# Mutating a minibinder against Bm9328

The target was Bm9328, from Onchocercidae.

Target sequence: MSEKNELCEKYRKFAVERLQSDYEEMIKAVNCIVDEVKEYETLLLFINKIKVLDSEEPLKTQTNIGKDIFCEAVIDKWDHVIVKLFDDIYAELTLERAEIFITKKIELLSERAAFYERETHAVRARIHLILSSVKQLESL

Starting binder: EVEIRIEVDPDGDVVVVTIARRHPAHILPLRLILSPEVLDELLARYDDAADDDDDEDSLAVLFAAVADNLPSDVIRSIIDR

In silico complex, binder last:
Amino acid sequence: MSEKNELCEKYRKFAVERLQSDYEEMIKAVNCIVDEVKEYETLLLFINKIKVLDSEEPLKTQTNIGKDIFCEAVIDKWDHVIVKLFDDIYAELTLERAEIFITKKIELLSERAAFYERETHAVRARIHLILSSVKQLESL
Amino acid sequence: EVEIRIEVDPDGDVVVVTIARRHPAHILPLRLILSPEVLDELLARYDDAADDDDDEDSLAVLFAAVADNLPSDVIRSIIDR
């Protein structure tokens, strides 16, 4: 009885301290990839919006620079965009090339996110299995 | 990774703040056009206690606080037109 209780607590503690921590770290990694995808999707929307405009005129808009202070923001050169390829490597691409690259990058990052998400489900399933097994053992 | 460059128009009518954000997907350099009235309001609101001879460095510090989001906000504003 006392030995059984000690074993159950050991397994429960392992599931909570080790596997839950691993799960949380993996979820953070998935969220980082998802955030990166969202930034590429925003840039793709921007490219699609501006590619039909007259490229000889700067893009101008009003922007809030904090505390409801507004000023004019200007983008002078927009026939190209500077796109992060990987790590710290950037390339200046035409709108057409950037659209092609960003579309592929979103696909690759989304596949990576899906892979890691499946791995997190596997860890969560393992946690559940351990806790359920411990609960069954305690009822004997 | 934000690069901030501040230039004063030779005529003194405007301050141009250039912001270049590198991460992750980007970016066209962004120019902010500050009239003297806007510049005075910024300096008054962000640091009344700042007593320095180098207004350009003070502006760089002020814009560092907002610079990470400003290019994305501008891009989003244009998308939503």

All structures and binding outcomes here were computed, not measured.

## The paired strand and flanking helices

Should I33Y+E41V+L70F be adopted, the prediction ran, the target would be held far more weakly. Binder I33, in strand 3, had paired its backbone with target E72, while helical E41 lay against target I69 and L70 against target T63 and I65. The mutant had no reliable placement, leaving the cause unresolved.

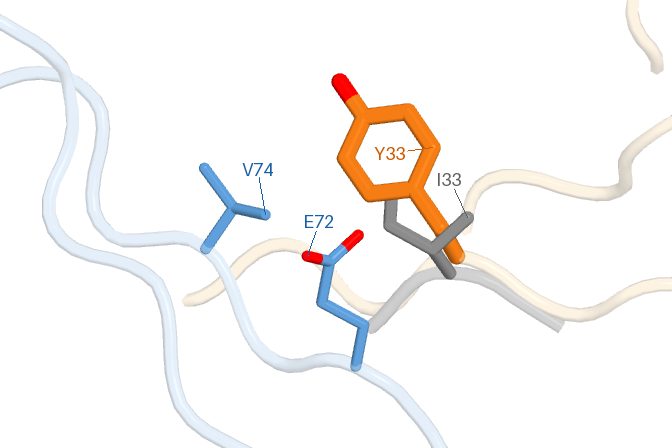
I33Y near target E72 and V74, with the old side chain gray, the new one orange and target residues blue. Only one of the repeated predictions is pictured each time, with dashes for its possible hydrogen bonds; the text counts only contacts that most of the models share.

V66A, compared with the running best, was predicted to enhance affinity and was kept. Both valine and alanine at this helix 2 position only grazed target I65. Elsewhere, binder P29, I33 and V74 gained contacts with target I82, V74 and I75, respectively, while some packing against target T61 and T63 disappeared. The smaller side chain may have let the binder settle differently.

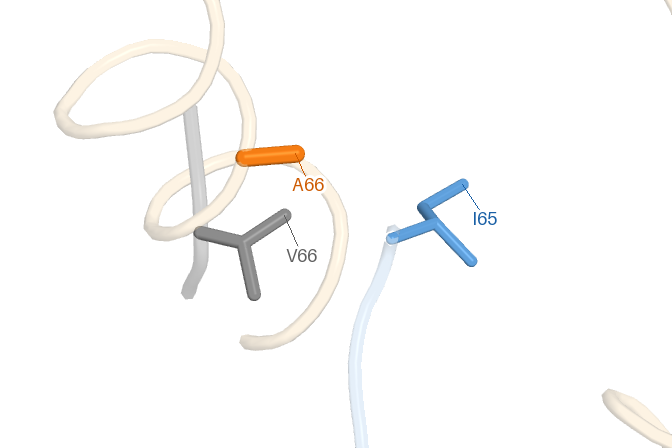
V66A beside target I65.

L30V+Y46F: a worse binder, by prediction. In strand 3, the shorter valine met target A73 instead of I75, and neighboring binder P29 lost target I82. Binder loop residue 46 still rested on target K67 without its hydroxyl. Reduced reach at position 30 was a possible, untested cause.

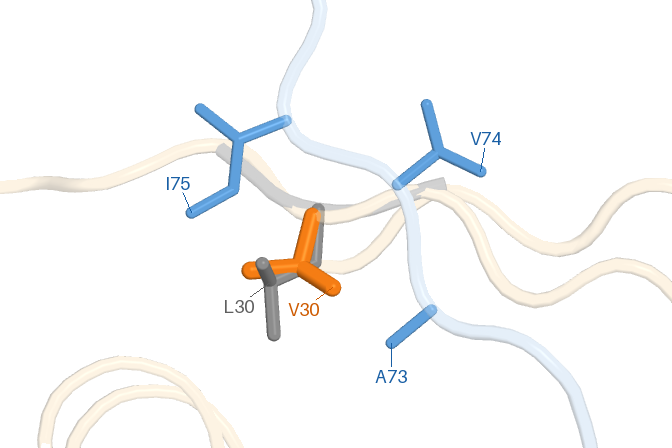
L30V with target A73, V74 and I75.

Modeling suggested that, upon E41D+L70D+R76Y, the binder lost much of its affinity, and its placement became uncertain. Binder E41 had touched target I69 and L70 target T63, whereas R76 in helix 2 had no stable partner. Short, charged aspartates may have suited those packing sites poorly, but no mutation was tested alone.

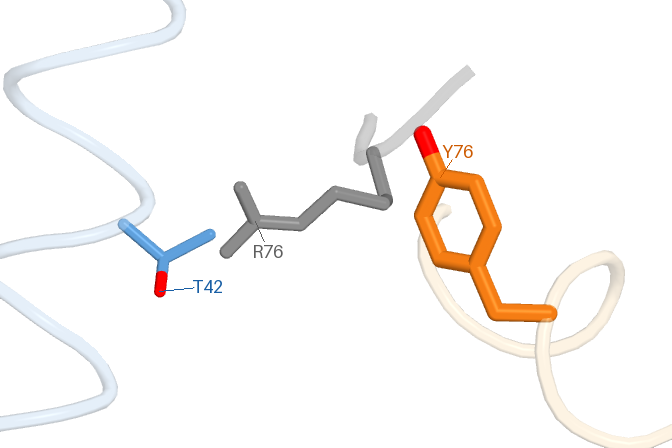
R76Y near target T42, overlaid on the earlier design's pose.

## The loop before strand 3

H26R+R31F probably impaired binding severely, as the model found no convincing complex. Binder H26 had rested on target L43. In strand 3, R31 had paired its backbone with target V74 and formed a salt bridge with target D76, which phenylalanine could not supply.

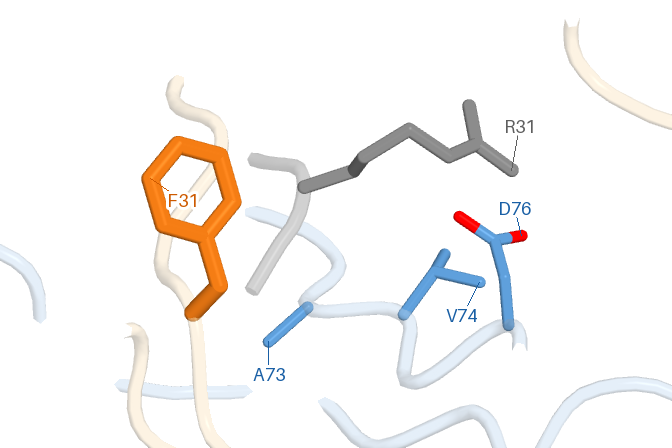
R31F with target A73, V74 and D76, overlaid on the earlier design's pose.

With H26N alone, the target was expected to be held far more weakly. Asparagine gave up target L43 and merely brushed target V81 and I82. Binder H23 and A25 lost backbone hydrogen bonds to target Y90 and K84, and L28 left target I75. The histidine ring thus seemed to position the whole loop.

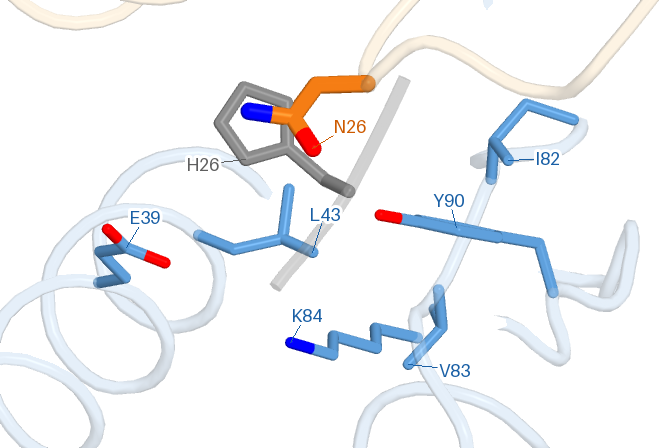
H26N among target E39, L43, I82 and K84.

## Helix 2 and the surrounding contacts

D57Y+S77K+I78W was predicted to reduce affinity sharply relative to the running best. Tyrosine removed the salt bridge from binder loop residue 57 to target K67. In helix 2, K77 hydrogen-bonded to the backbone of target Q62 instead of to T61, while W78 retained target F46 and L59 and added L53. The extra hydrophobic contact apparently could not offset the other changes.

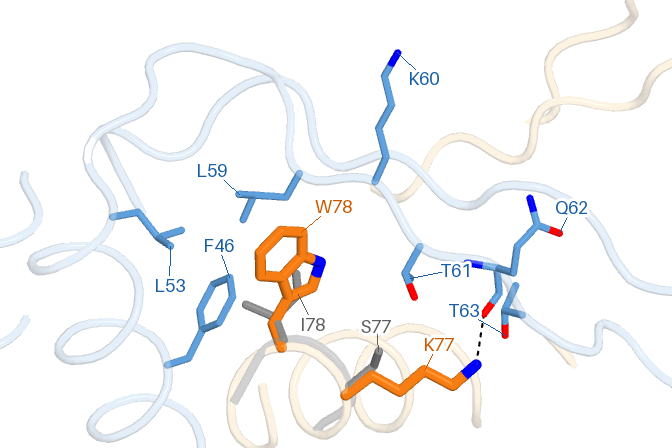
I78W and S77K with target F46, L53, L59, T61 and Q62.

I27M+E41Q+L70V: a better binder in the model, and the new running best. Binder M27 preserved the loop's backbone pairing and packing with target I82, though it lost target Y90. Q41 stayed against target I69, and V70 touched target I65 as well as T63. Removing a charge beside isoleucine and fitting a compact hydrophobe into helix 2 could both have helped, but their effects were not separated.

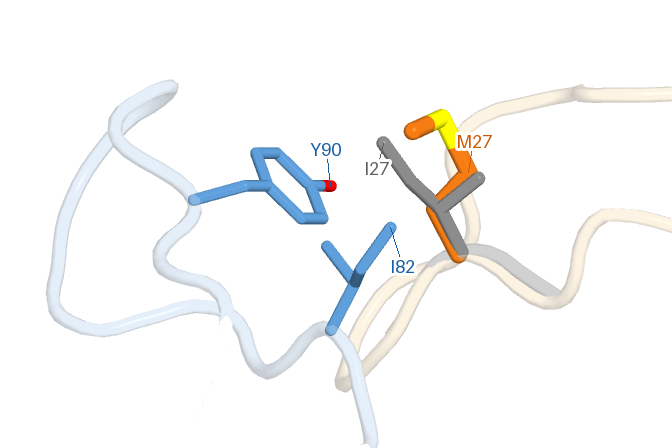
I27M with target I82 and Y90.

Modeling suggested that, upon R22L+R45I+V70S, affinity fell steeply. Leucine at binder loop position 22 lost arginine's hydrogen bond to the backbone of target D88 and its contact with target Y90. Polar S70 kept target T63 but lost I65. In helix 1, I45 sat more closely against target K67 and I69, which evidently did not compensate.

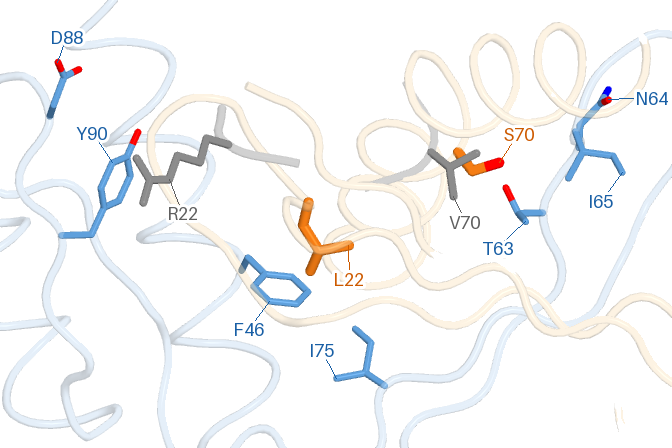
V70S and R22L with target T63, I65, D88 and Y90.

## Strand 3 and neighboring positions

R31T probably impaired binding. Threonine preserved the backbone pairing with target V74 but lost both the packing against it and the salt bridge to target D76. Binder I33 also lost target V74. Backbone pairing alone therefore seemed insufficient: arginine's length and charge appeared to contribute too.

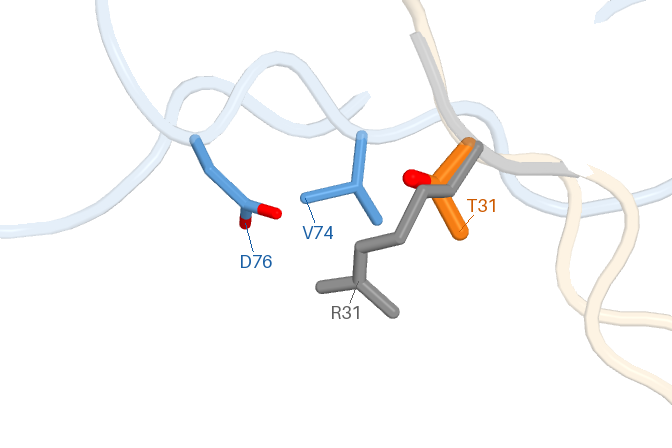
R31T with target V74 and D76.

Were F63E adopted, the target would be held far more weakly, according to the model. Neither residue at this helix 2 position had a lasting target contact, so direct interactions did not explain the result. The binder's loop shifted, with H23 and P24 losing backbone hydrogen bonds to target Y90 and K84. Perhaps phenylalanine supported the binder's own fold.

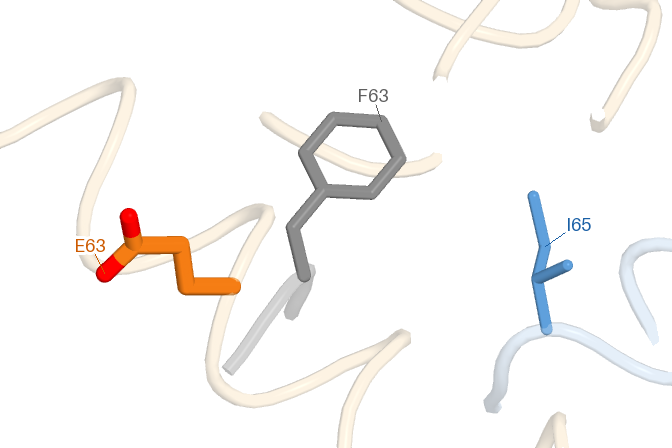
F63E near target I65.

H23L+L32A+F63Y, compared with the running best, was predicted to reduce affinity greatly, with no dependable binding arrangement. Binder H23 had made a backbone hydrogen bond to target Y90, and F63 had no consistent partner. L32 in strand 3 had covered target I65, C71 and A73. Alanine would plausibly leave a gap there, although its effect was not isolated.

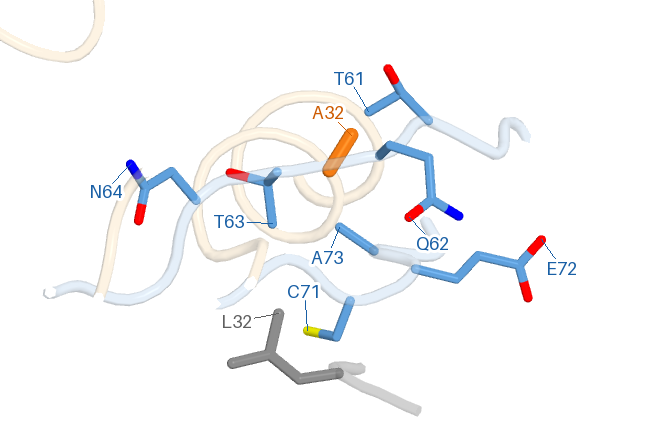
L32A near target C71, E72 and A73, overlaid on the earlier design's pose.

## The loop along target I82 to Y90

R22Y: a worse binder, as computed. Tyrosine still lay against target Y90 but lost the hydrogen bond to the backbone of target D88, and binder P24 lost its bond to target K84. Since leucine had also dropped the D88 bond, arginine's long, hydrogen-donating side chain seemed useful here.

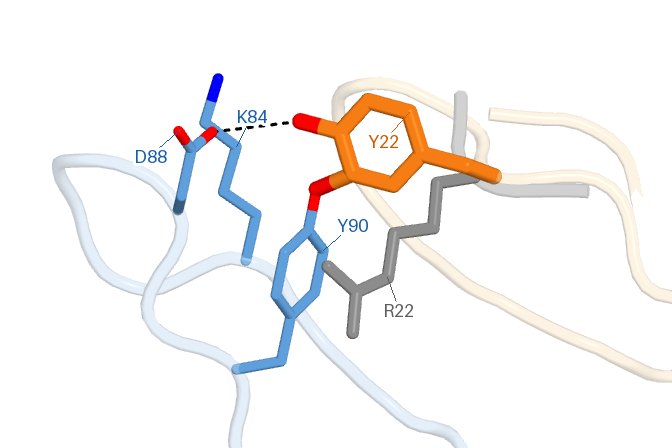
R22Y with target K84, D88 and Y90.

Modeling suggested that, upon M27E+P29N, the binder lost considerable affinity and could no longer be placed with confidence. Both original loop residues had rested on target I82, with M27 also pairing through its backbone. Polar replacements probably suited that hydrophobic surface poorly, and removing proline may have loosened the loop.

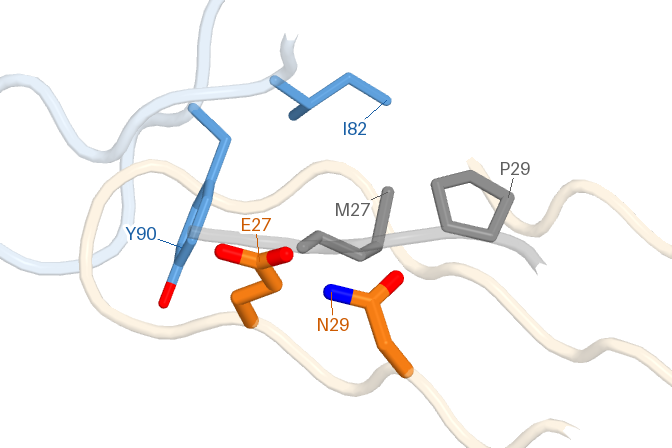
P29N and M27E near target I82 and Y90, overlaid on the earlier design's pose.

## The helices and the loop tip

D73Q+V74S+S77D, all in helix 2, probably impaired binding greatly; no trustworthy complex emerged. Binder D73 had only skimmed target T63, but V74 had sat against target T61 and I75, and S77 had hydrogen-bonded to target T61. Lost hydrophobic packing or the new charge at 77 could have been responsible.

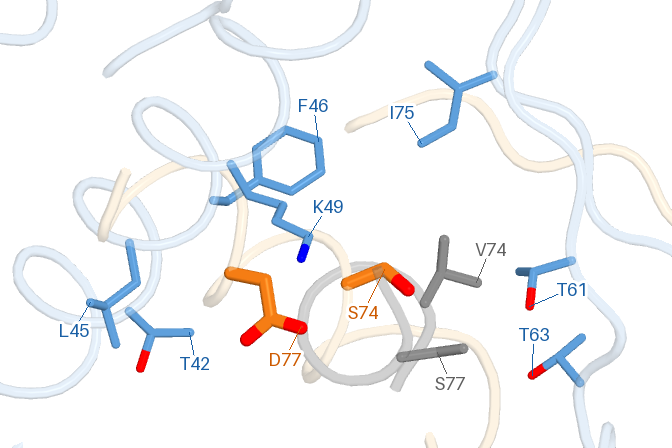
V74S and S77D near target F46, T61, T63 and I75, overlaid on the earlier design's pose.

Should R45H+F63Y be adopted, the model indicated, the target would be held much more weakly. Binder H45 leaned on target K67, where arginine had only grazed K67 and I69, and Y63 made no stable target contact. Binder R31 and V70 lost packing against target V74 and T63, respectively. Every mutant replacing F63 had fared badly, casting suspicion on Y63 without clearing H45.

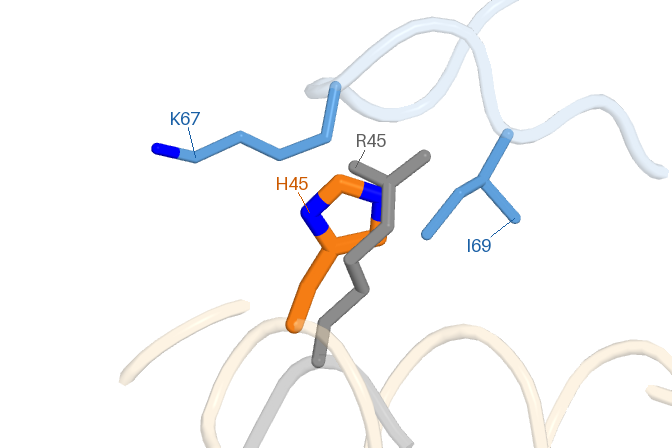
R45H with target K67 and I69.

P24R+R45N was predicted to enhance affinity over the running best and was kept. In the binder's loop, R24 retained proline's contact with target E39 and backbone hydrogen bond to target K84, while adding packing against target D35 and E36 and a backbone hydrogen bond to E39. Arginine plausibly suited this acidic patch, although no salt bridge was seen. N45 sat against target K67 and I69 and hydrogen-bonded to K67 through its backbone, while binder V70 lost target I65. Either mutation, or both, could have supplied the gain.

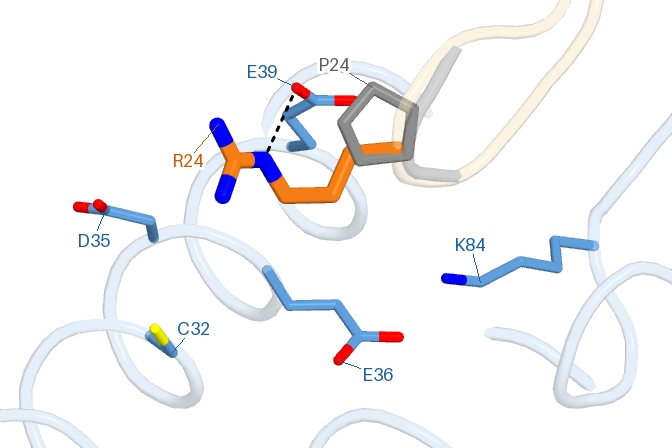
P24R with target D35, E36, E39 and K84.

## The whole interface

The best design carried P24R+I27M+E41Q+R45N+V66A+L70V. It had a confidently modeled interface and was predicted to bind far better than the start.

Final binder: EVEIRIEVDPDGDVVVVTIARRHRAHMLPLRLILSPEVLDQLLANYDDAADDDDDEDSLAVLFAAAADNVPSDVIRSIIDR

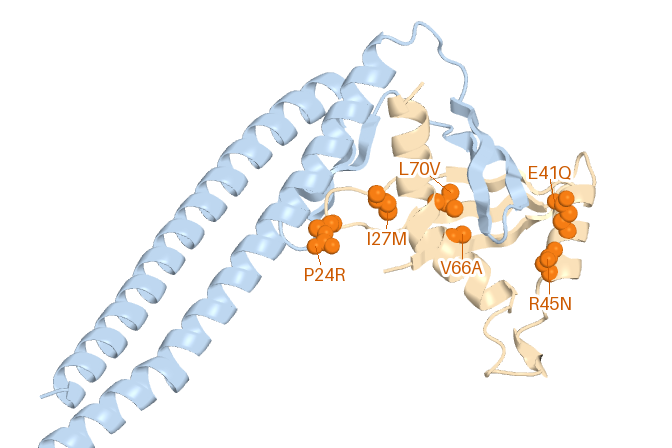
The final complex, with the target pale blue, the binder pale orange and side chains that differ from the start as orange spheres.

The predictions favored a binder whose backbone paired with target E72, V74, I82 and K84 through positions 33, 31, 27 and 25. Around that pairing they favored hydrophobic side chains: binder M27 and P29 on target I82, L32 on target C71 and A73, and I75, I78 and I79 around target F46. Helix 2 did well with small A66 and compact V70.

Single mutations gave the clearest support for binder H26 against target L43, R31 reaching target D76, R22 reaching the backbone of target D88, and F63 despite its lack of steady target contact. Evidence from combined mutations also favored R24 by the target's acidic helix, neutral Q41 and N45 near target I69, and D57 opposite target K67.

The predictions argued against replacing H26 or F63, removing the polar reach of R22 or R31 and, less certainly, putting polar residues on the hydrophobic contacts or adding bulk to helix 2.